# A nanobody against limonene-1,2-epoxide hydrolase

The surface this nanobody covers is a largely nonpolar patch of helices, loops and strands on limonene-1,2-epoxide hydrolase from Polymorphobacter fuscus.

Target sequence: MESPVTPLAIVTDFCAAWDRLDWDAIHAHLAENLLYHNVPMAPVAGLAAFKAFYAAFPVTEAAFEIHHIAANGPVVMTERTDRFRLGETTIVIRVMGVFEIGNGKIAVWRDYFDLAEFSRQMPTELA

Starting nanobody: QVQLVESGGGLVQPGRSLRLSCAASGYDISGDMIAWYRQAPGKQRELVASIILGDFTYYADSVKGRFTISRDNGKNTVYLQMNSLKPEDTAVYYCNVPTLNYWGQGTQVTVSS

Folding the sequences together gives this model.
């Protein structure tokens, strides 16, 4: 069945694409005018800037573990634990995410997390 | 208006050091991701180092242990300290603000005997 893709299914499939680190699939879920915002950081406007962000943060493994997911129309909210491999470092972030779906793609992706929790994972001198 | 100006490049002998600077104006880079890239003639541009929130840093394998990225938020400037330079480090070095997808004009580093 070529089912219509619900907002919940779009976000679930998007997280699965991260689990595979399938960049083609990741990018295919994202709108050209994406607003990507890790809330403790500056927002990233557009798919091109999203690609530049991850070019400068070149993770080699990722896992988005969804603990809870809920949809309210085109808006999907997730509680996740995200893991990334960057060089020899594993980064673990507990995240509350909000996704807004438009035209079958993620138009807004906003992640809330504790900046201090993120920052403690690597001493600055051991880059 | 946002500007990124790289400086500190030059011609040096192998084994020597250089410090590159990327001075930003028109944009406060504190708390943002900043990256250094380089491009040798005929090669693809490659990531050298990046620094993000809380001064979390990443280095390409080819420079790890020799290069150090740092920032001075009071001067709105990011640095790349390059030690033990090799001829393979010869390139134009660019700084980049990924959240803006904006690049400086580059500074040439040439390592040659």
């Amino acid at each position: 069945m070529e089912s219509p893709v619900t907002p919940l299914a779009i976000v679930t499939d998007f997280c699965a694409a991260w689990d595979r680190l399938d960049w083609d699939a990741i990018h295919a879920h994202l709108a050209e005018n994406l607003l990507y915002h890790n809330v403790p950081m500056a927002p990233v406007a557009g798919l091109a800037a999203f690609k530049a962000f991850y070019a400068a943060f070149p993770v080699t493994e990722a896992a988005f573990e969804i603990h809870h997911i809920a949809a309210n129309g085109p808006v999907v909210m997730t509680e996740r634990t995200d893991r990334f491999r960057l060089g020899e470092t594993t980064i673990v972030i507990r995240v509350m995410g909000v996704f807004e779906i438009g035209n079958g793609k993620i138009a807004v992706w906003r992640d809330y997390f504790d900046l201090a929790e993120f920052s403690r994972q690597m001493p600055t001198e051991l880059a | 208006q946002v500007q990124l100006v790289e400086s500190g490049g030059g011609l040096v002998q192998p084994g020597r050091s250089l410090r590159l600077s990327c001075a930003a104006s028109g944009y406060d880079i504190s708390g943002d991701m900043i990256a250094w890239y380089r491009q040798a003639p005929g090669k693809q541009r490659e990531l050298v180092a990046s620094i993000i929130l809380g001064d979390f840093t990443y280095y390409a394998d080819s420079v790890k242990g020799r290069f150090t990225i740092s920032r001075d938020n009071g001067k709105n400037t990011v640095y790349l300290q390059m030690n033990s330079l090799k001829p393979e480090d010869t390139a134009v070095y660019y700084c980049n603000v990924p959240t803006l997808n904006y690049w400086g004009q580059g500074t040439q580093v040439t390592v040659s005997s």

All structures and binding changes here are computed, not measured. Numbering runs sequentially along each chain, not by an antibody scheme, and residues are the binder's unless labelled as the target's. Each step modifies the baseline, the best design so far.

## Step 1: Ala27, Tyr56, Arg98

Q: Tyr27 grazes target Ala42, Phe56 meets a patch around target Ile91, and Pro98 touches target Ala52 and Ala56. Could alanine, tyrosine and arginine in their respective places tighten the hold?

A: No, the predicted hold is far looser. No reliable pose emerges, so contacts cannot explain why.

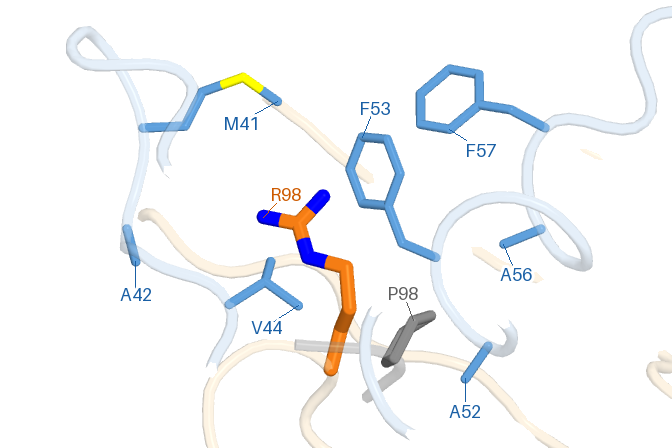
Arginine (orange) in place of Pro98 (gray), near target Ala52 and Ala56 (blue). Only one of the repeated predictions is pictured each time, with dashes for its possible hydrogen bonds; the discussion ignores those that don't recur across predictions.

## Step 2: Leu31, Leu33

Q: Gly31 grazes target Met41, while Met33 touches target Phe53, Ala56 and Phe57. What does leucine in place of each do?

A: It enhances predicted binding, and this becomes the baseline. Leu31 skims target Pro40 through Ala42, Leu33 keeps target Phe53 and Ala56, and Ile52 gains target Phe53. The pair may improve the nonpolar fit.

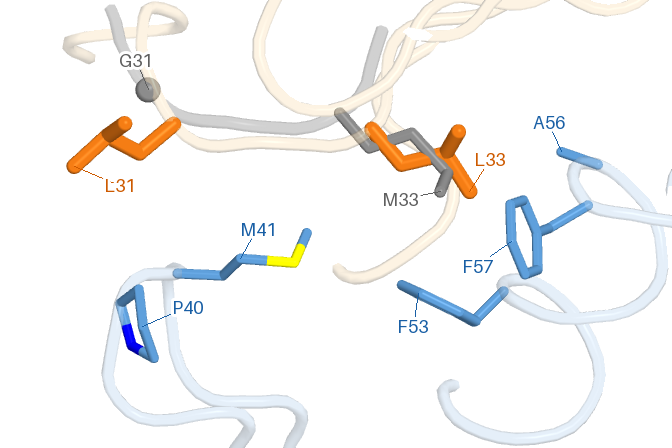
Leucines in place of Gly31 and Met33, near target Met41 and Phe53.

## Step 3: Phe31, Met58, Val98

Q: Leu31 skims target Met41, Tyr58 touches target Pro58 and Leu86, and Pro98 meets target Ala52 and Ala56. Do phenylalanine, methionine and valine in their places reduce affinity?

A: Yes, predicted affinity falls sharply. Phe31 makes a backbone hydrogen bond with target Ala42, Met58 keeps both partners, and Val98 meets target Phe53 and Ala56. These contacts leave the loss unexplained.

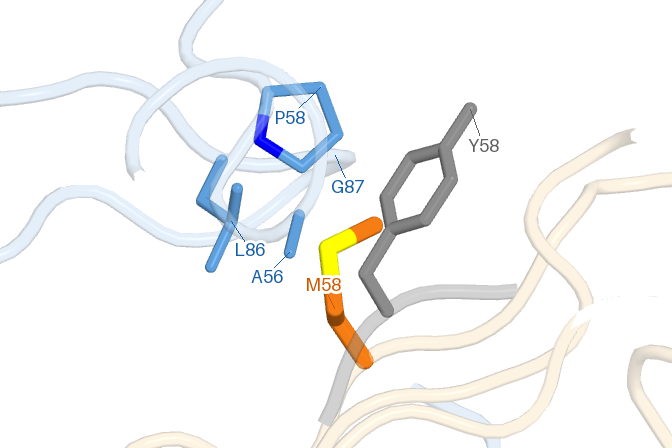
Methionine in place of Tyr58, near target Pro58 and Leu86.

## Step 4: Val34, Phe53

Q: Ile34 has no steady target contact, while Leu53 touches target Met41, Leu115 and Phe118. Do valine and phenylalanine in their places enhance affinity?

A: No, computed affinity is comparable, so the baseline stays. The ring adds target Ile93 and Phe113, perhaps offset by Pro98 losing its contacts.

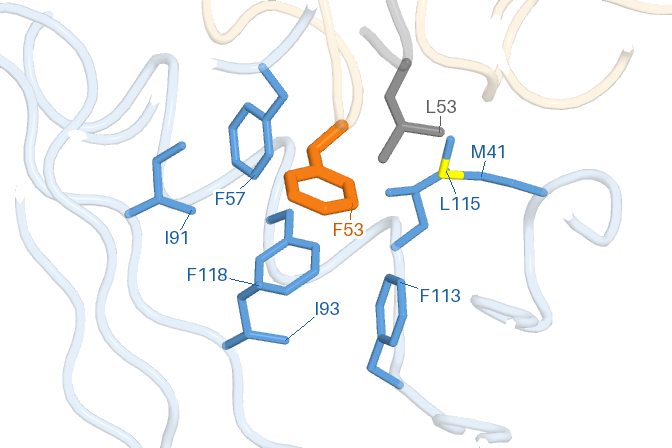
Phenylalanine in place of Leu53, near target Ile93 and Phe113.

## Step 5: Trp31, Tyr33, Met58

Q: Leu31 skims target Met41, Leu33 touches target Phe53, and Tyr58 meets target Leu86. With tryptophan, tyrosine and methionine in their places, is binding up, down or flat?

A: Far down, in the prediction. There is no trustworthy pose, though two bulky rings might crowd the first binding loop, CDR1.

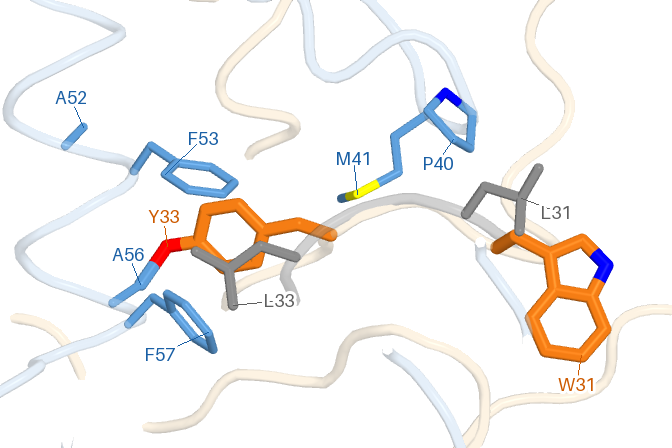
Tryptophan and tyrosine in place of Leu31 and Leu33, near target Met41 and Phe53.

## Step 6: Asn55, Ala98, Asn99

Q: Asp55 touches target Met122, Pro98 target Ala52 and Ala56, and Thr99 target Val44 and Phe53. With asparagine, alanine and asparagine in their places, does binding go down?

A: No, predicted binding rises, and all three substitutions join the baseline. Both asparagines keep the old contacts, while Ala98 touches only lightly. Asn99 adds a hydrogen bond to target Ala42's backbone, and Leu31 settles against target Met41 and Ala42. Securing that target loop may explain the gain, though no substitution is isolated.

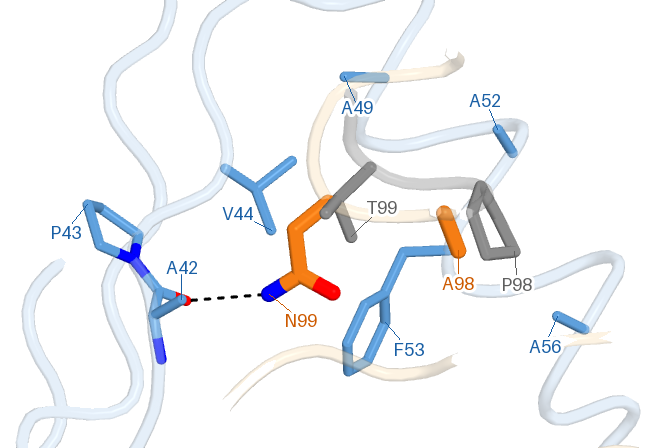
Alanine and asparagine in place of Pro98 and Thr99, near target Ala42 and Phe53.

## Step 7: Ser59, Gln100

Q: Tyr59 brushes target Leu126, and Leu100 brushes target Ala49. Could serine and glutamine in their places tighten the hold?

A: No, the modelled hold stays similar, and neither is kept. Gln100 hydrogen-bonds to target Pro43's backbone, perhaps merely replacing a bond to water.

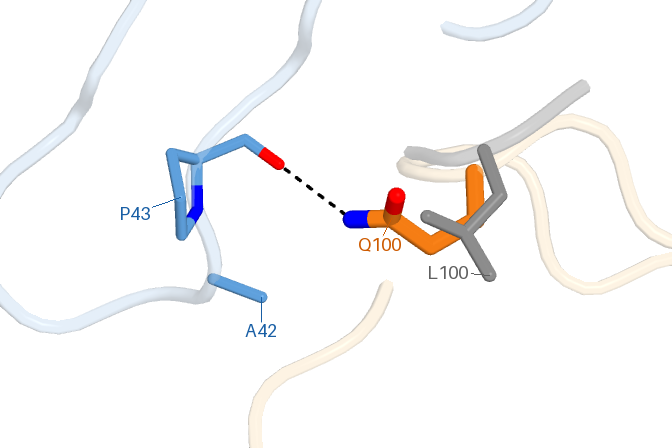
Glutamine in place of Leu100, near target Ala42 and Pro43.

## Step 8: Val59, Val101

Q: Tyr59 grazes target Leu126, while Asn101 rests on target Ala49 and Ala52. What does valine in place of each do?

A: It impairs predicted binding. Val59 makes no lasting contact and Val101 keeps both alanines, so the cause is unclear.

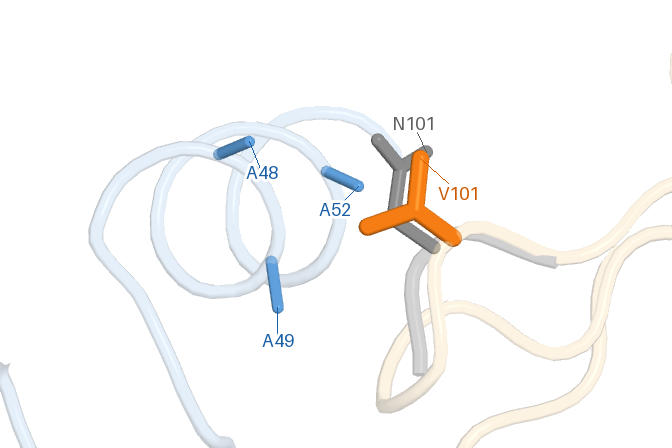
Valine in place of Asn101, near target Ala49 and Ala52.

## Step 9: Asp53, Asp55, Lys59

Q: Leu53 touches target Met41, Leu115 and Phe118, Asn55 meets target Met122, and Tyr59 grazes target Leu126. Do two aspartates and a lysine in their places reduce affinity?

A: No, predicted affinity seems steady, and the baseline stands. Asp53 hydrogen-bonds to target Ser119, Asp55 touches only lightly, and Lys59 forms a salt bridge with target Glu125. Polar gains may balance lost packing.

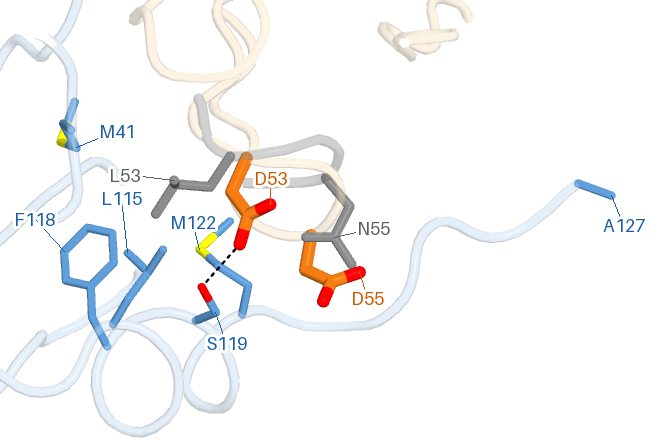
Aspartates in place of Leu53 and Asn55, near target Ser119 and Met122.

## Step 10: Glu54, Pro98, Glu99

Q: Gly54 lacks steady contacts, Ala98 skims a target helix, and Asn99 bonds to target Ala42. Do glutamate, proline and glutamate in their places enhance affinity?

A: No, computed affinity is diminished. Glu54 finds no partner, Pro98 regains target Ala52 and Ala56, and Glu99 keeps the packing without the hydrogen bond. That may matter: charged glutamate cannot donate to a backbone carbonyl.

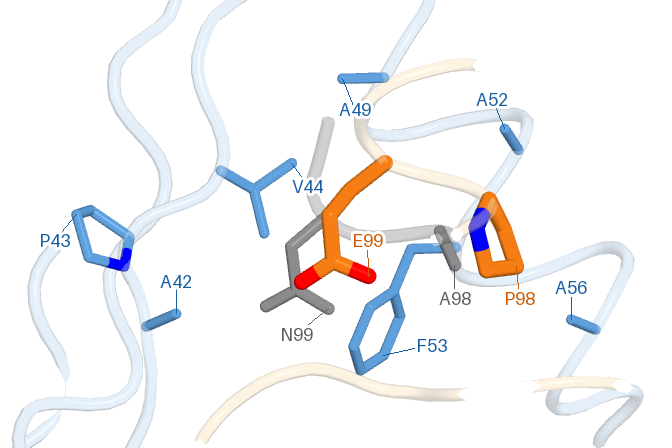
Proline and glutamate in place of Ala98 and Asn99, near target Ala42 and Ala56.

## Step 11: Leu27, Thr32, Phe52

Q: Tyr27 and Asp32 brush target Ala42, while Ile52 touches target Met41 and Phe53. With leucine, threonine and phenylalanine in their places, is binding up, down or flat?

A: Predicted binding is steeply down. Phe52 adds target Phe57 and Met122, but Leu31, Leu47 and Phe56 each lose a contact, suggesting that the ring pushes neighbours away.

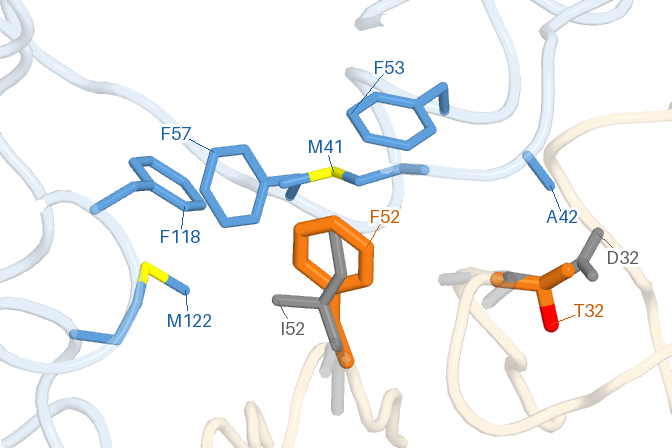
Threonine and phenylalanine in place of Asp32 and Ile52, near target Ala42 and Phe57.

## Step 12: Val33, Thr99, Ile100

Q: Leu33 touches target Phe53 and Ala56, Asn99 bonds to target Ala42, and Leu100 grazes target Ala49. With valine, threonine and isoleucine in their places, does binding go down?

A: Yes, predicted binding drops. Val33 keeps its partners, but positions 31 and 99 both lose their hydrogen bonds to target Ala42, a plausible cause.

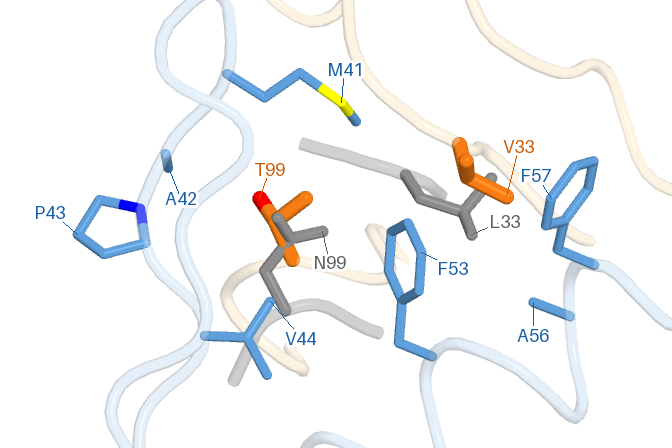
Valine and threonine in place of Leu33 and Asn99, near target Ala42 and Phe53.

## Step 13: Phe53, Gly98, Phe100

Q: Leu53 lies against target Leu115, while Ala98 and Leu100 brush target Ala49. Could phenylalanine, glycine and phenylalanine in their places tighten the hold?

A: No, the modelled hold loosens. Phe53 reaches target Phe113 and Phe100 target Ala42, but Leu31 shifts off target Met41 and Ala42. Losing its backbone bond may outweigh the gains.

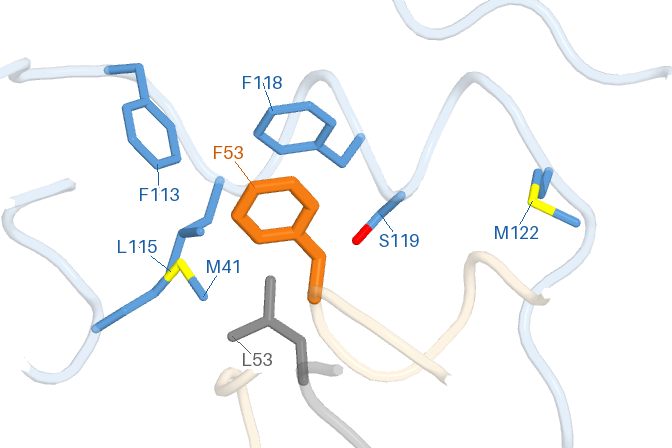
Phenylalanine in place of Leu53, near target Phe113 and Phe118.

## Step 14: Phe33, Leu56, Arg99

Q: Leu33 touches target Phe53 and Ala56, Phe56 covers target Leu86, Ile91, Phe118 and Met122, and Asn99 bonds to target Ala42. What do phenylalanine, leucine and arginine in their places do?

A: They greatly impair predicted binding. Phe33 trades target Ala56 for target Met41 and Phe57, Leu56 keeps only target Leu86 and Met122, and Arg99 lacks the hydrogen bond. Each could contribute.

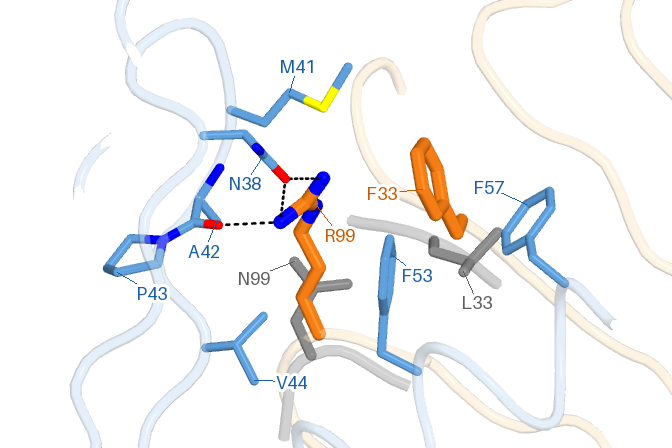
Phenylalanine and arginine in place of Leu33 and Asn99, near target Ala42 and Phe57.

## Step 15: Phe31, Phe33, Arg100

Q: Leu31 holds target Met41 and Ala42, Leu33 touches target Phe53 and Ala56, and Leu100 grazes target Ala49. Do two phenylalanines and an arginine in their places reduce affinity?

A: Yes, computed affinity falls greatly. Phe33 again reaches target Phe57, but Phe31 only brushes target Ala42, and Asn99's bond moves to target Pro43. The rings may be too bulky.

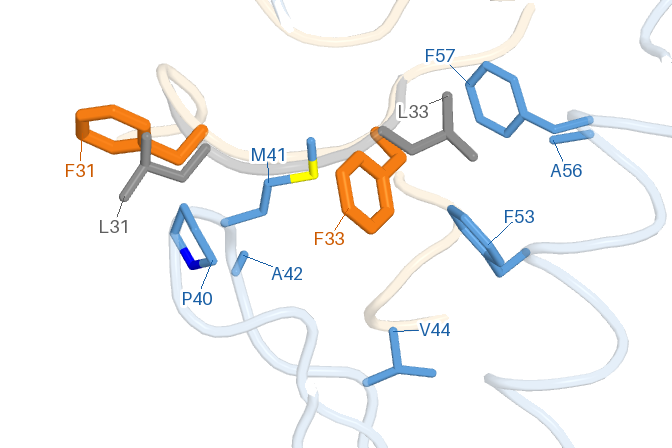
Phenylalanines in place of Leu31 and Leu33, near target Ala42 and Phe57.

## Step 16: Val53, Ile58, Val99

Q: Leu53 reaches target Phe118, Tyr58 touches target Pro58 and Leu86, and Asn99 bonds to target Ala42. Do valine, isoleucine and valine in their places enhance affinity?

A: No, predicted affinity is much diminished. Ile58 adds target Phe57, but Val53 misses target Phe118 and Val99's side chain cannot hydrogen-bond, losses that may dominate.

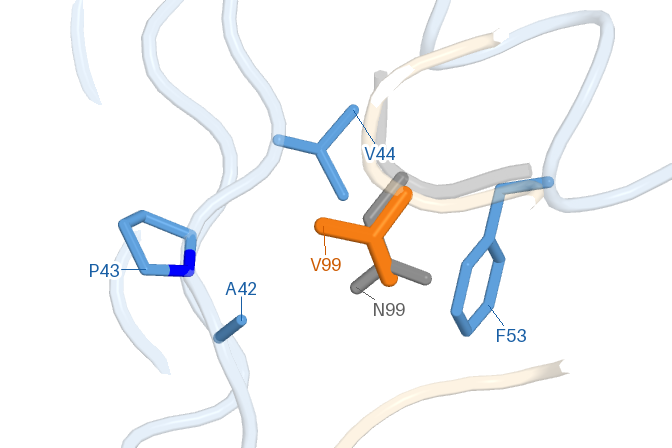
Valine in place of Asn99, near target Ala42 and Val44.

## Step 17: Phe33, Leu56

Q: Leu33 touches target Phe53 and Ala56, and Phe56 covers the patch around target Ile91. With phenylalanine and leucine in their places, is binding up, down or flat?

A: Modelled binding is far down. Phe33 shifts as before, and Leu56 gains target Thr89 but loses target Leu86 and Phe118. This pair hurts even with Asn99 retained, probably through poorer shape matching.

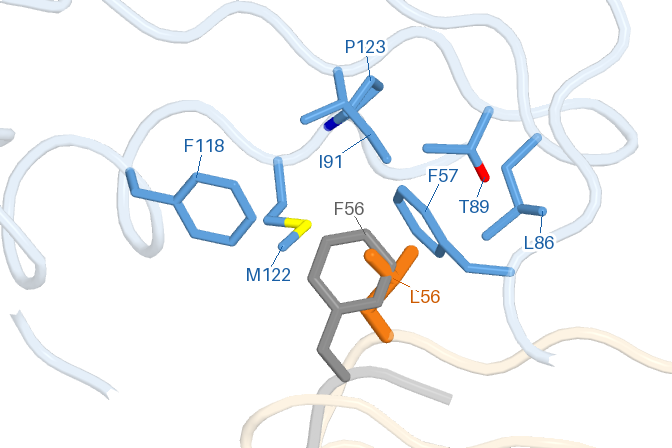
Leucine in place of Phe56, near target Leu86, Ile91 and Phe118.

## Step 18: Val52, Tyr100, Pro101

Q: Ile52 touches target Met41 and Phe53, Leu100 grazes target Ala49, and Asn101 meets target Ala49 and Ala52. With valine, tyrosine and proline in their places, does binding go down?

A: Yes, predicted binding drops sharply. The binder shifts, with Val52 on target Phe53 and Ala56, and Tyr100 and Pro101 lacking steady contact. Proline may distort the CDR3 loop.

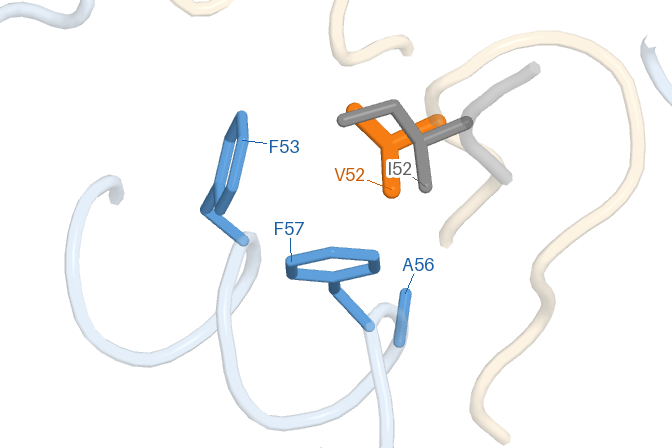
Valine in place of Ile52, near target Phe53 and Ala56, with the old binder overlaid on the new pose.

## What this target wants

The best design comes from step 6 and is predicted to bind far better than the start. It carries leucines in place of Gly31 and Met33, asparagines in place of Asp55 and Thr99, and alanine in place of Pro98.

Final sequence: QVQLVESGGGLVQPGRSLRLSCAASGYDISLDLIAWYRQAPGKQRELVASIILGNFTYYADSVKGRFTISRDNGKNTVYLQMNSLKPEDTAVYYCNVANLNYWGQGTQVTVSS

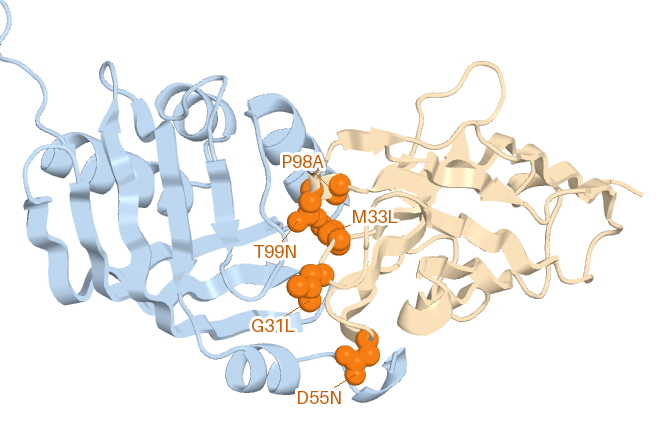
The final complex, with the target pale blue, the binder pale orange and substituted side chains as orange spheres.

The predictions favor medium-sized aliphatic side chains at the centre: Leu31, Leu33 and Ile52 against target Met41, Phe53 and Ala56. Alongside, they favor aromatic Phe56 and Tyr58 around target Leu86, and Asn101 on target Ala49 and Ala52. Hydrogen bonds to the target's backbone appear to fix this packing in place, with Asn99 and Leu31's backbone engaging target Ala42, and Ser50 engaging target Ala56.

Positions 53, 59 and 100 tolerate different chemistry in some combinations. The predictions disfavor designs with aromatic rings at 31, 33 or 52, without them at 56 or 58, or with Asn99 replaced, although these substitutions always come with others, leaving individual blame uncertain. Overall, they favor preserving the fit over adding contacts through bulk.